A surface built largely from β-strands poses a mixed chemical problem. Its nonpolar side chains favor burial, but they lie among charged and polar groups that give up water at a cost unless they find new partners. The site considered here, on a TIGR04255 family protein from Streptomyces, is such a surface, and the design set against it is a helical minibinder of 66 residues.

Target sequence: MARRAPITCTTRSTMQPRHRANIAIGGPLVGRLEFALDELSIVIRGAFMPHTFSPGWLASGQLISEDDLSTSSVEVISSNLTVFICGAFRVQVMPEVLQISTSDLAEIERARDLVIGILRSLPYAPTSKMGLNRSVHFTPGSEEEWHAIGDHLAPKEPWEEQGILNLPGMLNVTLQGVRPDKYGGFVQVQVQPSAKIPSSVYVAINDHFDLTLVDSQPEQRGPQFQALSPESGELTVDKTSVALEILTNEWNSFNQRAHKAIEFVAGLGGGKRS

Starting binder sequence: GLTMAEVDARLAERFRDHPDLRRAVAKLTDSQRTTILQLAEIMAEFLDDPEVVNQLRILINFMLED

Co-folded model of the target and the binder:
Amino acid sequence: MARRAPITCTTRSTMQPRHRANIAIGGPLVGRLEFALDELSIVIRGAFMPHTFSPGWLASGQLISEDDLSTSSVEVISSNLTVFICGAFRVQVMPEVLQISTSDLAEIERARDLVIGILRSLPYAPTSKMGLNRSVHFTPGSEEEWHAIGDHLAPKEPWEEQGILNLPGMLNVTLQGVRPDKYGGFVQVQVQPSAKIPSSVYVAINDHFDLTLVDSQPEQRGPQFQALSPESGELTVDKTSVALEILTNEWNSFNQRAHKAIEFVAGLGGGKRS
Amino acid sequence: GLTMAEVDARLAERFRDHPDLRRAVAKLTDSQRTTILQLAEIMAEFLDDPEVVNQLRILINFMLED
């Protein structure tokens, strides 16, 4: 892995309580971090009205608790951008993008449920894409393990042997795979040296869904998931219903894939092949 | 408010150390760039935080995915 100069000369208040990141689910190597820097986010490309989003609106729909409402913090509510924190959640809304994020692993199920509730509250909201994202920082047990992770992911020897690079190191590996389900899109994993924690590894998992693909089983979603195009009068597939279906049926698969990816990367440091 | 020349100059300054974000932002519409500038100014104290930069990268790339 390439060395990074730590960003330790810069200290600041965090916008979110990153220092409250929980120990990542299920991985003993991830669970050994003193401060697990972990984030989950759900991103939806669609059509939204940012000024209609507020902590009060979420609470009126019973999507957040009274405690979440009473401790909420609004940065901006406007026609082009809405940003607020309520409980463990950061809510960002633009006309074309909704993003919900949390750094509290105890709240990931509530983050999914919050997005489901928001989408159900938005009749005929056209959506086109959705991303389920998980990122972690973890510290290998030694400098040797840290280098071993980079060497397994990006073998450096050929570049040095050819005299192209002196003391080469891996800065980034990004791998993309075909989705293992019926939905369009991809699965992507990114691994980097951590820019935040010395001698540490950053792993990001992105389950990307292209909602524009027609589902082969539209009858299963029922008539309420079909909409008329105002311009043509033709029925179209309700892509928001596909997003809701994914959040319901693929959520556990996403979390298991993210966990497996983190364990796999961490295991590369131990040199185990069995 | 601001002209697009002023918006783009401020975006270039805010993302000075992040050439991938500068390239991505240049592909956005005028309205989108103005909105991203507003968000970046809200987050200005945290733009050297890798998690904040990663959140911005995800958001901007999602805005571009059409």
């Amino acid at each position: 892995m390439a060395r990074r100069a730590p960003i330790t000369c810069t200290t600041r208040s965090t916008m979110q309580p990153r220092h409250r990141a929980n120990i990542a689910i299920g991985g003993p190597l991830v669970g050994r971090l003193e401060f697990a820097l972990d984030e989950l986010s759900i991103v939806i490309r669609g059509a939204f009205m940012p000024h209609t989003f507020s902590p009060g609106w979420l609470a009126s729909g019973q999507l957040i608790s009274e405690d979440d409402l009473s401790t909420s913090s609004v940065e901006v509510i406007s026609s082009n951008l809405t940003v607020f924190i309520c409980g463990a959640f950061r809510v960002q809304v633009m006309p074309e993008v909704l993003q919900i994020s949390t750094s509290d692993l105890a709240e990931i199920e509530r983050a999914r449920d919050l997005v489901i509730g928001i989408l159900r509250s938005l009749p005929y909201a056209p959506t086109s894409k959705m991303g389920l994202n998980r990122s972690v920082h973890f510290t290998p047990g030694s400098e040797e393990e840290w280098h071993a992770i980079g060497d397994h992911l990006a073998p450096k020897e050929p570049w040095e042997e050819q005299g192209i690079l002196n003391l080469p190191g891996m800065l980034n590996v990004t791998l993309q795979g075909v989705r293992p389900d019926k939905y369009g899109g991809f699965v992507q994993v990114q691994v980097q040296p951590s820019a935040k924690i010395p001698s540490s590894v950053y792993v990001a998992i992105n389950d990307h869904f292209d909602l524009t693909l027609v589902d082969s089983q539209p009858e299963q979603r029922g008539p309420q998931f079909q909409a008329l195009s105002p311009e043509s009068g033709e029925l179209t597939v309700d892509k928001t219903s596909v997003a809701l279906e994914i959040l319901t049926n693929e959520w556990n698969s996403f979390n298991q894939r993210a966990h497996k990816a983190i364990e796999f990367v961490a295991g590369l440091g131990g040199g185990k092949r069995s | 408010g601001l002209t697009m020349a002023e918006v783009d100059a401020r975006l270039a300054e805010r993302f000075r150390d992040h050439p991938d974000l500068r390239r991505a932002v240049a592909k956005l519409t005028d309205s989108q760039r103005t909105t991203i500038l507003q968000l970046a100014e809200i987050m200005a104290e945290f733009l050297d935080d890798p998690e904040v930069v990663n959140q911005l990268r995800i958001l901007i790339n999602f805005m571009l995915e059409d």

Nothing here is measured: the structures are predicted, and every statement about binding is inferred from them. Each mutant of the binder is made from and compared with the baseline, the best design so far, which is initially the starting sequence.

## Mutant 1: positions 52 and 59

Two substitutions alter the binder's fourth helix, valine 52 to leucine and leucine 59 to glutamate. Val52 only grazes target Arg18, whereas Leu59 rests against target Met94 and Val97. The pair is predicted to diminish binding sharply. No reliable complex emerges, plausibly because a carboxylate is costly to bury against nonpolar side chains.

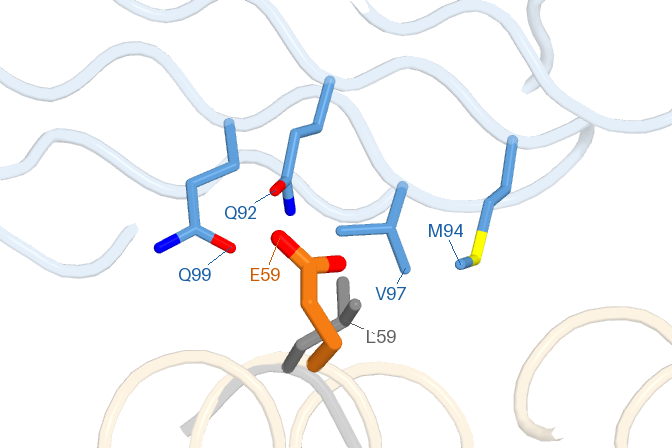
Leucine 59 to glutamate, overlaid on the baseline pose, with the old side chain gray, the new one orange and target Gln92, Met94, Val97 and Gln99 blue. These views use one predicted model apiece and draw its polar contacts as dashes; only those that persist from model to model count as bonds in the text.

## Mutant 2: positions 51 and 59

This mutant changes glutamate 51, salt-bridged to target Lys196, to phenylalanine, and leucine 59, beside target Met94 and Val97, to tyrosine. Predicted binding is greatly diminished, and the binder cannot be placed with confidence. The lost charge pair, the bulk of tyrosine, or both may be responsible.

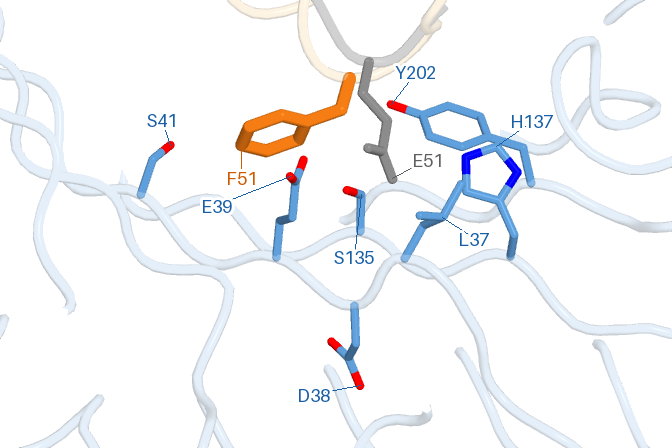
Glutamate 51 to phenylalanine, with target Glu39, Ser135, His137 and Tyr202.

## Mutant 3: positions 45, 58 and 62

The substitutions are glutamate 45 to histidine, isoleucine 58 to methionine and phenylalanine 62 to lysine. Glu45 has no persistent partner, Ile58 brushes target Val43 and Asn133, and Phe62 nestles among target Val43, Ile44, Arg45, Lys129, Met130, Gly131 and His208. Together they are predicted to diminish binding severely. No dependable pose results, and lysine probably suits a pocket bordered by positive charges poorly.

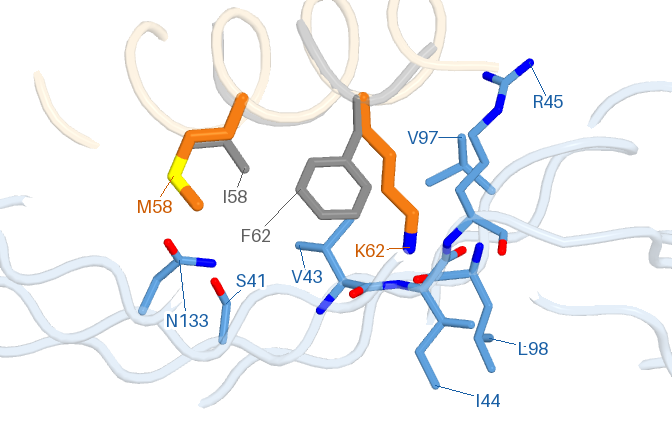
Phenylalanine 62 to lysine and isoleucine 58 to methionine, overlaid on the baseline pose near target Val43, Arg45 and Asn133.

## Mutant 4: positions 46, 63 and 65

Here phenylalanine 46 changes to tyrosine, methionine 63 to leucine and glutamate 65 to aspartate. Phe46 makes no lasting contact. Met63 touches target Met94 and Glu96 and has a backbone hydrogen bond with Arg45, while binder Glu65 meets target Lys129 and hydrogen-bonds to His208. The combination is predicted to boost binding and becomes the baseline.

Leu63 keeps the methionine's contacts and adds target Val97. Asp65 trades the His208 bond for a salt bridge with target Lys129 and contact with Arg45. Either change could explain the gain, since Tyr46 remains unengaged. Elsewhere, binder Leu39 leaves target Met94.

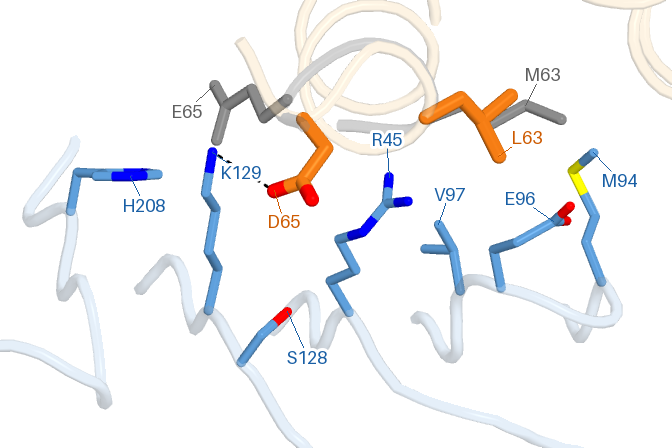
Methionine 63 to leucine and glutamate 65 to aspartate, with target Arg45, Met94, Val97 and Lys129.

## Mutant 5: positions 36 and 39

In the third helix, isoleucine 36 changes to tryptophan and leucine 39 to asparagine. The original residues lie against target Met94 and Gln92, respectively. These substitutions are predicted to diminish binding markedly, leaving no credible complex. The indole may be too large, or the amide a poor replacement for nonpolar packing.

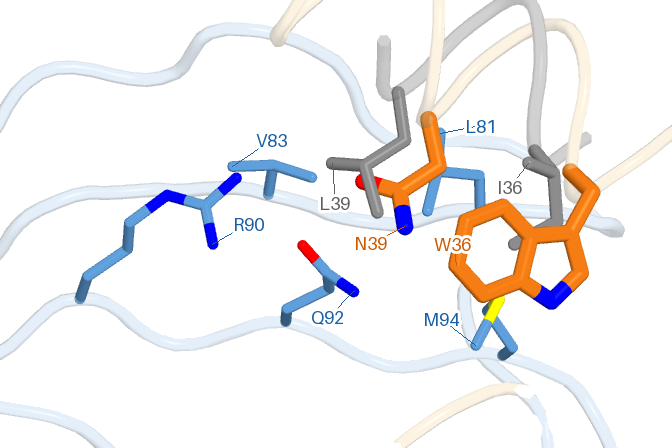
Leucine 39 to asparagine and isoleucine 36 to tryptophan, with target Leu81, Gln92 and Met94.

## Mutant 6: positions 38, 54 and 62

Glutamine 38 to methionine accompanies asparagine 54 to leucine and phenylalanine 62 to glutamine. Gln38 touches target Leu81, Asn54 hydrogen-bonds to target Tyr202, and Phe62 occupies its pocket. Modelled binding is much diminished, and the binder's placement is uncertain. Removal of the ring is a likely contributor, though the other substitutions cannot be excluded.

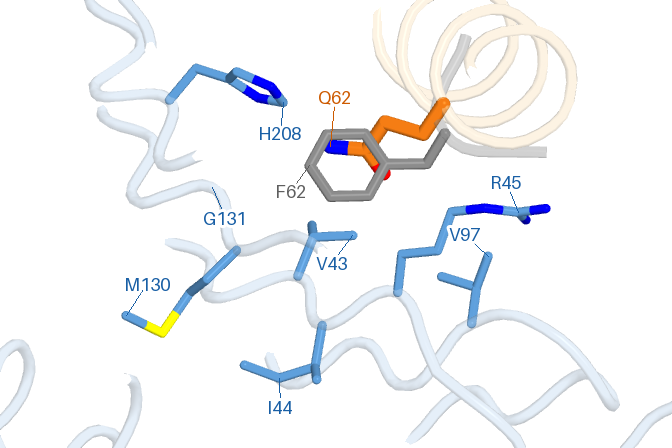
Phenylalanine 62 to glutamine, with target Val43, Arg45, Met130 and His208.

## Mutant 7: positions 43 and 66

Methionine 43, which skims target Arg90, changes to alanine, and aspartate 66, without a stable partner in this baseline, changes to leucine. Predicted binding is essentially unchanged, so neither is retained. The pose shifts, and Leu66 forms a backbone hydrogen bond with target Asn206. New bonds from binder Gln55 to target Arg90 and Gln99 perhaps offset losses such as the salt bridge from binder Asp49 to target Lys196.

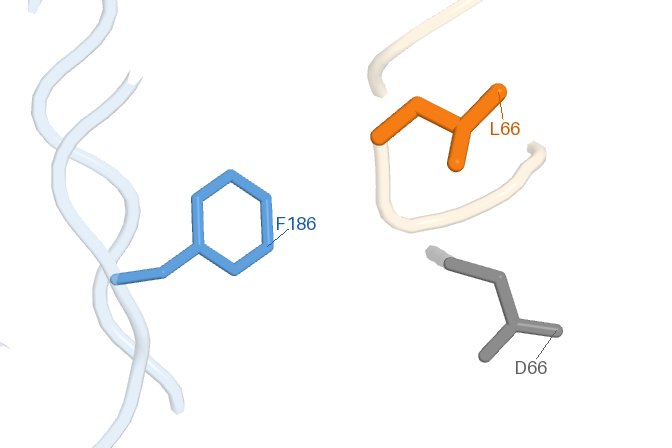
Aspartate 66 to leucine near target Phe186, with the old binder overlaid on the new pose.

## Mutant 8: positions 32, 36 and 50

This mutant takes glutamine 32 to asparagine, isoleucine 36 to glutamate and proline 50 to methionine. On the target, the glutamine hydrogen-bonds to Glu96, the isoleucine touches Met94, and the proline meets His137 and Ala195. The set is predicted to diminish binding steeply. Without a trustworthy pose the cause is unclear, although charge beside target Met94 is a reasonable suspect.

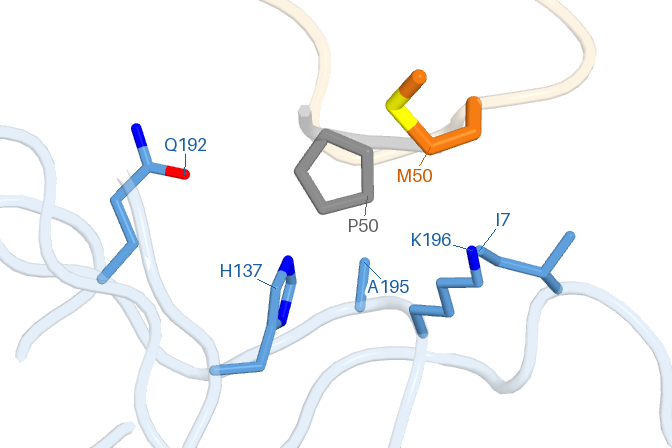
Proline 50 to methionine, overlaid on the baseline pose near target His137, Gln192 and Ala195.

## Mutant 9: positions 55 and 62

Glutamine 55, hydrogen-bonded to target Glu39, changes to phenylalanine, and phenylalanine 62, in the pocket by target Val43, changes to aspartate. Binding is predicted to diminish greatly, and no convincing complex forms. Despite nearby positive charges, a small carboxylate probably cannot replace the ring's broad contact.

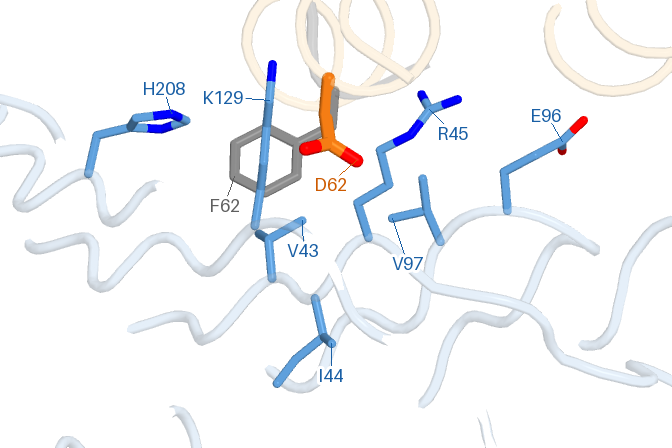
Phenylalanine 62 to aspartate, overlaid on the baseline pose near target Val43, Arg45 and Lys129.

## Mutant 10: positions 17 and 54

The substitutions are aspartate 17 to asparagine, in a loop with no regular target contact, and asparagine 54 to phenylalanine, at a position hydrogen-bonded to target Tyr202. They are predicted to boost binding, and both enter the baseline.

Phe54 now lies against Tyr202, suggesting that aromatic packing is worth more here than the hydrogen bond. The interface also adjusts elsewhere: binder Tyr46 bonds to target Arg90, while binder Asp49 loses its salt bridge and binder Glu45 approaches the like-charged target Glu75.

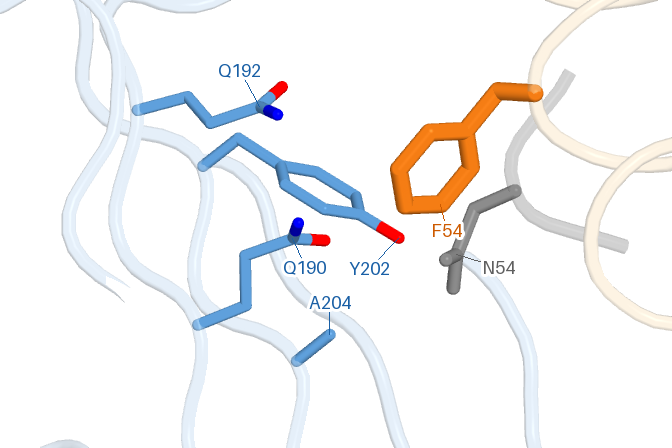
Asparagine 54 to phenylalanine, with target Gln190, Gln192, Tyr202 and Ala204.

## Mutant 11: positions 43 and 50

Methionine 43 and proline 50 both change to glutamine. Their existing contacts are faint, the former with target Arg90 and Gln92 and the latter with target Ala195. A large boost to binding is predicted, making this mutant the baseline.

Gln43 hydrogen-bonds to target Gln92. Gln50 bonds to target Gln192 and the backbone of Pro193 and Ala195, while fitting against Ser194, Ala195 and Tyr202. An amide both donates and accepts hydrogen bonds, which probably suits these polar sites, though the two contributions cannot be separated. Binder Tyr46 also switches its hydrogen bond to target Glu75, and binder Phe54 loses contact with target Tyr202.

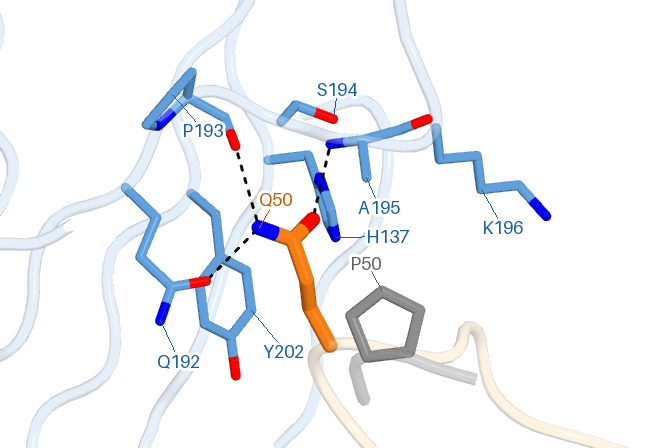
Proline 50 to glutamine near target Gln192, Pro193 and Ala195, with the old binder overlaid on the new pose.

## Mutant 12: positions 50, 51 and 62

Glutamine 50 to glutamate joins glutamate 51 to glutamine and phenylalanine 62 to arginine. Gln50 holds the target loop around Ala195, Glu51 hydrogen-bonds to target Ser135 and Tyr202, and Phe62 fills its pocket. The changes are predicted to diminish binding strongly.

Glu50 still bonds to target Gln192 but loses the loop backbone, possibly because a carboxylate cannot donate hydrogen bonds. Gln51 touches only target Leu37. Arg62 bonds to target His208 but gives up Ile44, Val97 and Met130, so poorer packing may also contribute.

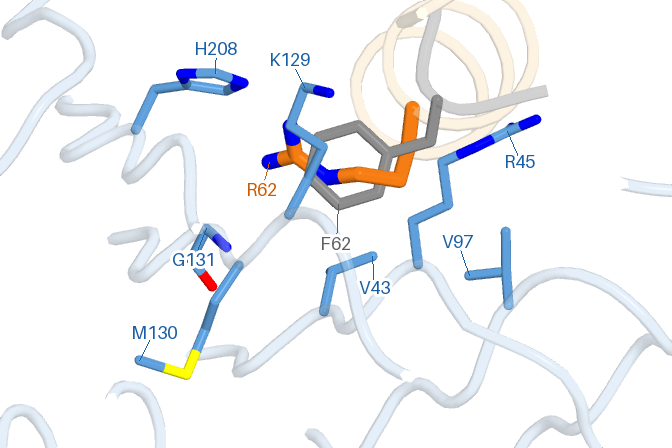
Phenylalanine 62 to arginine, with target Val43, Arg45, Lys129 and His208.

## Mutant 13: positions 51 and 65

Glutamate 51, bonded to target Ser135 and Tyr202, changes to tryptophan, and aspartate 65, against target Lys129, changes to leucine. This pair is predicted to diminish binding. Trp51 spreads over target Glu39, Leu40, Ser41 and Ser135 without hydrogen bonding, and Leu65 scarcely reaches target Arg45 and Lys129. Added bulk apparently fails to repay the lost polar interactions.

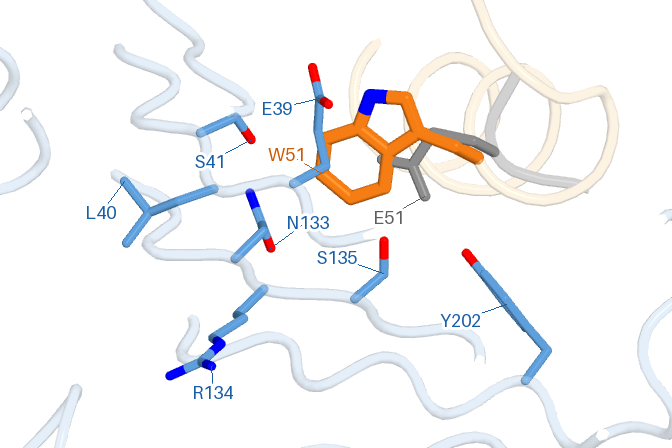
Glutamate 51 to tryptophan, with target Glu39, Ser41, Ser135 and Tyr202.

## Mutant 14: positions 46 and 50

This mutant converts tyrosine 46 to glutamate and glutamine 50 to methionine. Tyr46 bonds to target Glu75 and leans on Ile85 and Arg90, while binder Gln50 bonds to target Gln192 and the adjoining loop. Predicted binding diminishes sharply. Glu46 sets a negative charge near target Glu75, and Met50 retains only contact with target Ala195. Repulsion and missing hydrogen bonds are both plausible causes.

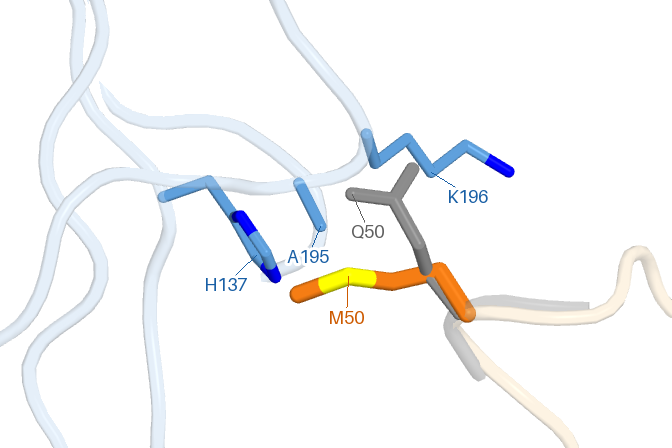
Glutamine 50 to methionine near target His137, Ala195 and Lys196, with the old binder overlaid on the new pose.

## Mutant 15: positions 55 and 62

Glutamine 55, now bonded to target Arg90 and Gln99, changes to methionine, and phenylalanine 62, seated by target Val43 and Val97, changes to aspartate. The pair is predicted to diminish binding severely. No pose is well supported, suggesting that the improved contacts elsewhere cannot compensate for losing both ring and amide.

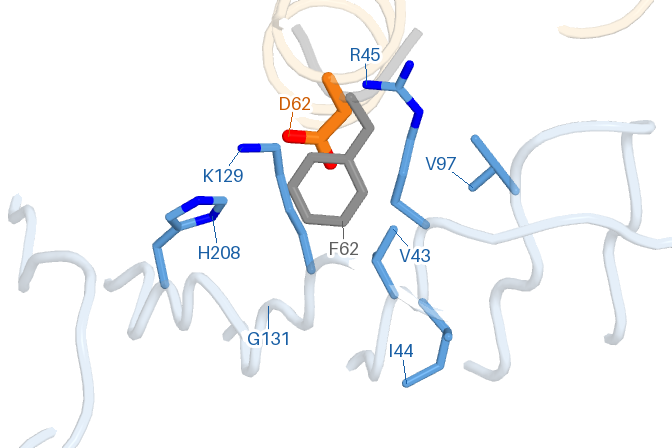
Phenylalanine 62 to aspartate, with target Val43, Arg45, Val97 and His208.

## Mutant 16: positions 46, 50 and 63

The substitutions are tyrosine 46 to leucine, glutamine 50 to tyrosine and leucine 63 to isoleucine. The old residues engage the target around Glu75, Ala195 and Val97, respectively. Greatly diminished binding is predicted. In a shifted pose, Leu46 has no consistent partner, Tyr50 touches only target Ala195, and Ile63 keeps target Met94 but loses Glu96 and Val97. The penalty may therefore be spread across the interface.

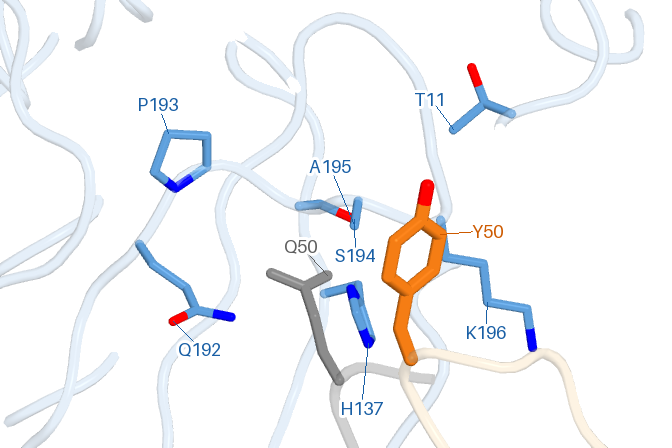
Glutamine 50 to tyrosine, with target Gln192, Pro193, Ser194 and Ala195.

## Mutant 17: positions 38 and 58

Glutamine 38, beside target Leu81, changes to phenylalanine, and isoleucine 58, against target Val43, Asn133 and Asn206, changes to valine. Binding is predicted to stay about level, and the baseline stands. Phe38 still meets target Leu81, while Val58 keeps only target Val43. Both positions seem tolerant, although opposing effects could cancel.

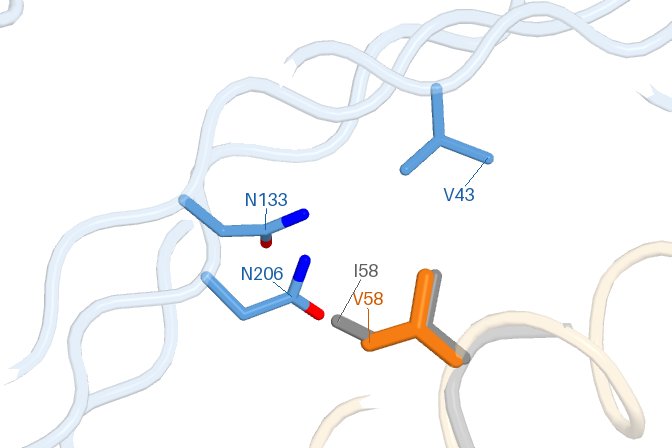
Isoleucine 58 to valine, with target Val43, Asn133 and Asn206.

## Mutant 18: positions 39 and 50

Leucine 39 to serine is paired with glutamine 50 to alanine. Leu39 contacts target Leu81 and Gln92, and Gln50 bonds to target Gln192 and the loop backbone. These substitutions are predicted to diminish binding heavily. Ser39 bonds to target Gln92 as binder Gln43 loses that bond, and Ala50 touches only target Tyr202. The smaller side chains probably sacrifice both packing and the polar network.

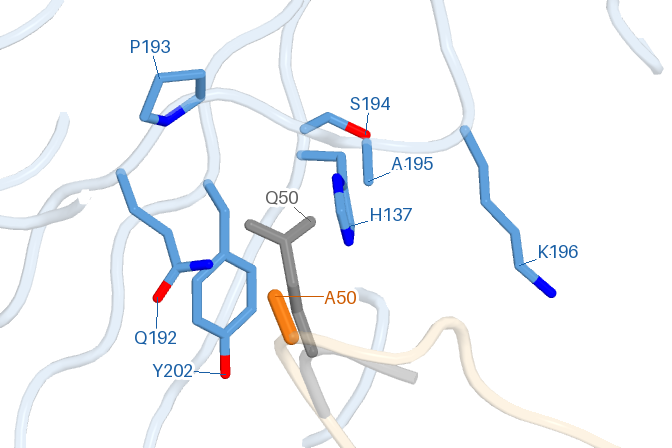
Glutamine 50 to alanine, with target Gln192, Pro193, Ala195 and Tyr202.

## The resulting interface

Mutant 11 is the best design overall, with predicted binding far above that of the start and a confidently modelled interface. It carries Tyr46, Leu63 and Asp65 from mutant 4, Asn17 and Phe54 from mutant 10, and its own Gln43 and Gln50.

Final binder sequence: GLTMAEVDARLAERFRNHPDLRRAVAKLTDSQRTTILQLAEIQAEYLDDQEVVFQLRILINFLLDD

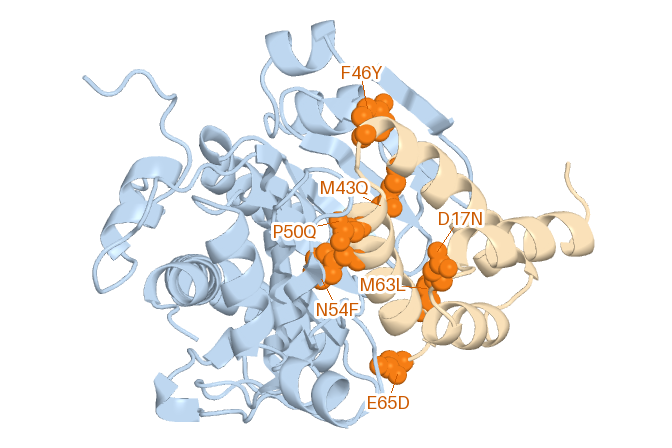
The final complex, with the target pale blue, the binder pale orange and side chains that differ from the start as orange spheres.

Because every mutant combines substitutions, preferences at individual positions remain inferences. The predictions favor a nonpolar anchor on the binder's fourth helix: phenylalanine at 62 in the pocket around target Val43 and Met130, with leucines at 59 and 63 against target Val97. They also favor an aromatic ring at 54, which finally lies on target Asn133, Ala204 and Asn206.

Around that anchor, the predictions favor matched hydrogen bonding: glutamine at 50 for target Gln192 and the adjoining backbone, glutamine at 43 for target Gln92, tyrosine at 46 for target Glu75, and glutamate at 51 for target Ser135 and Tyr202. Binder positions 38, 58 and 66 appear more permissive. The predictions disfavor polar or charged replacements at 62, carboxylates facing target Met94 or placed at binder position 46, bulky aromatics at 51, and loss of the amide at 50.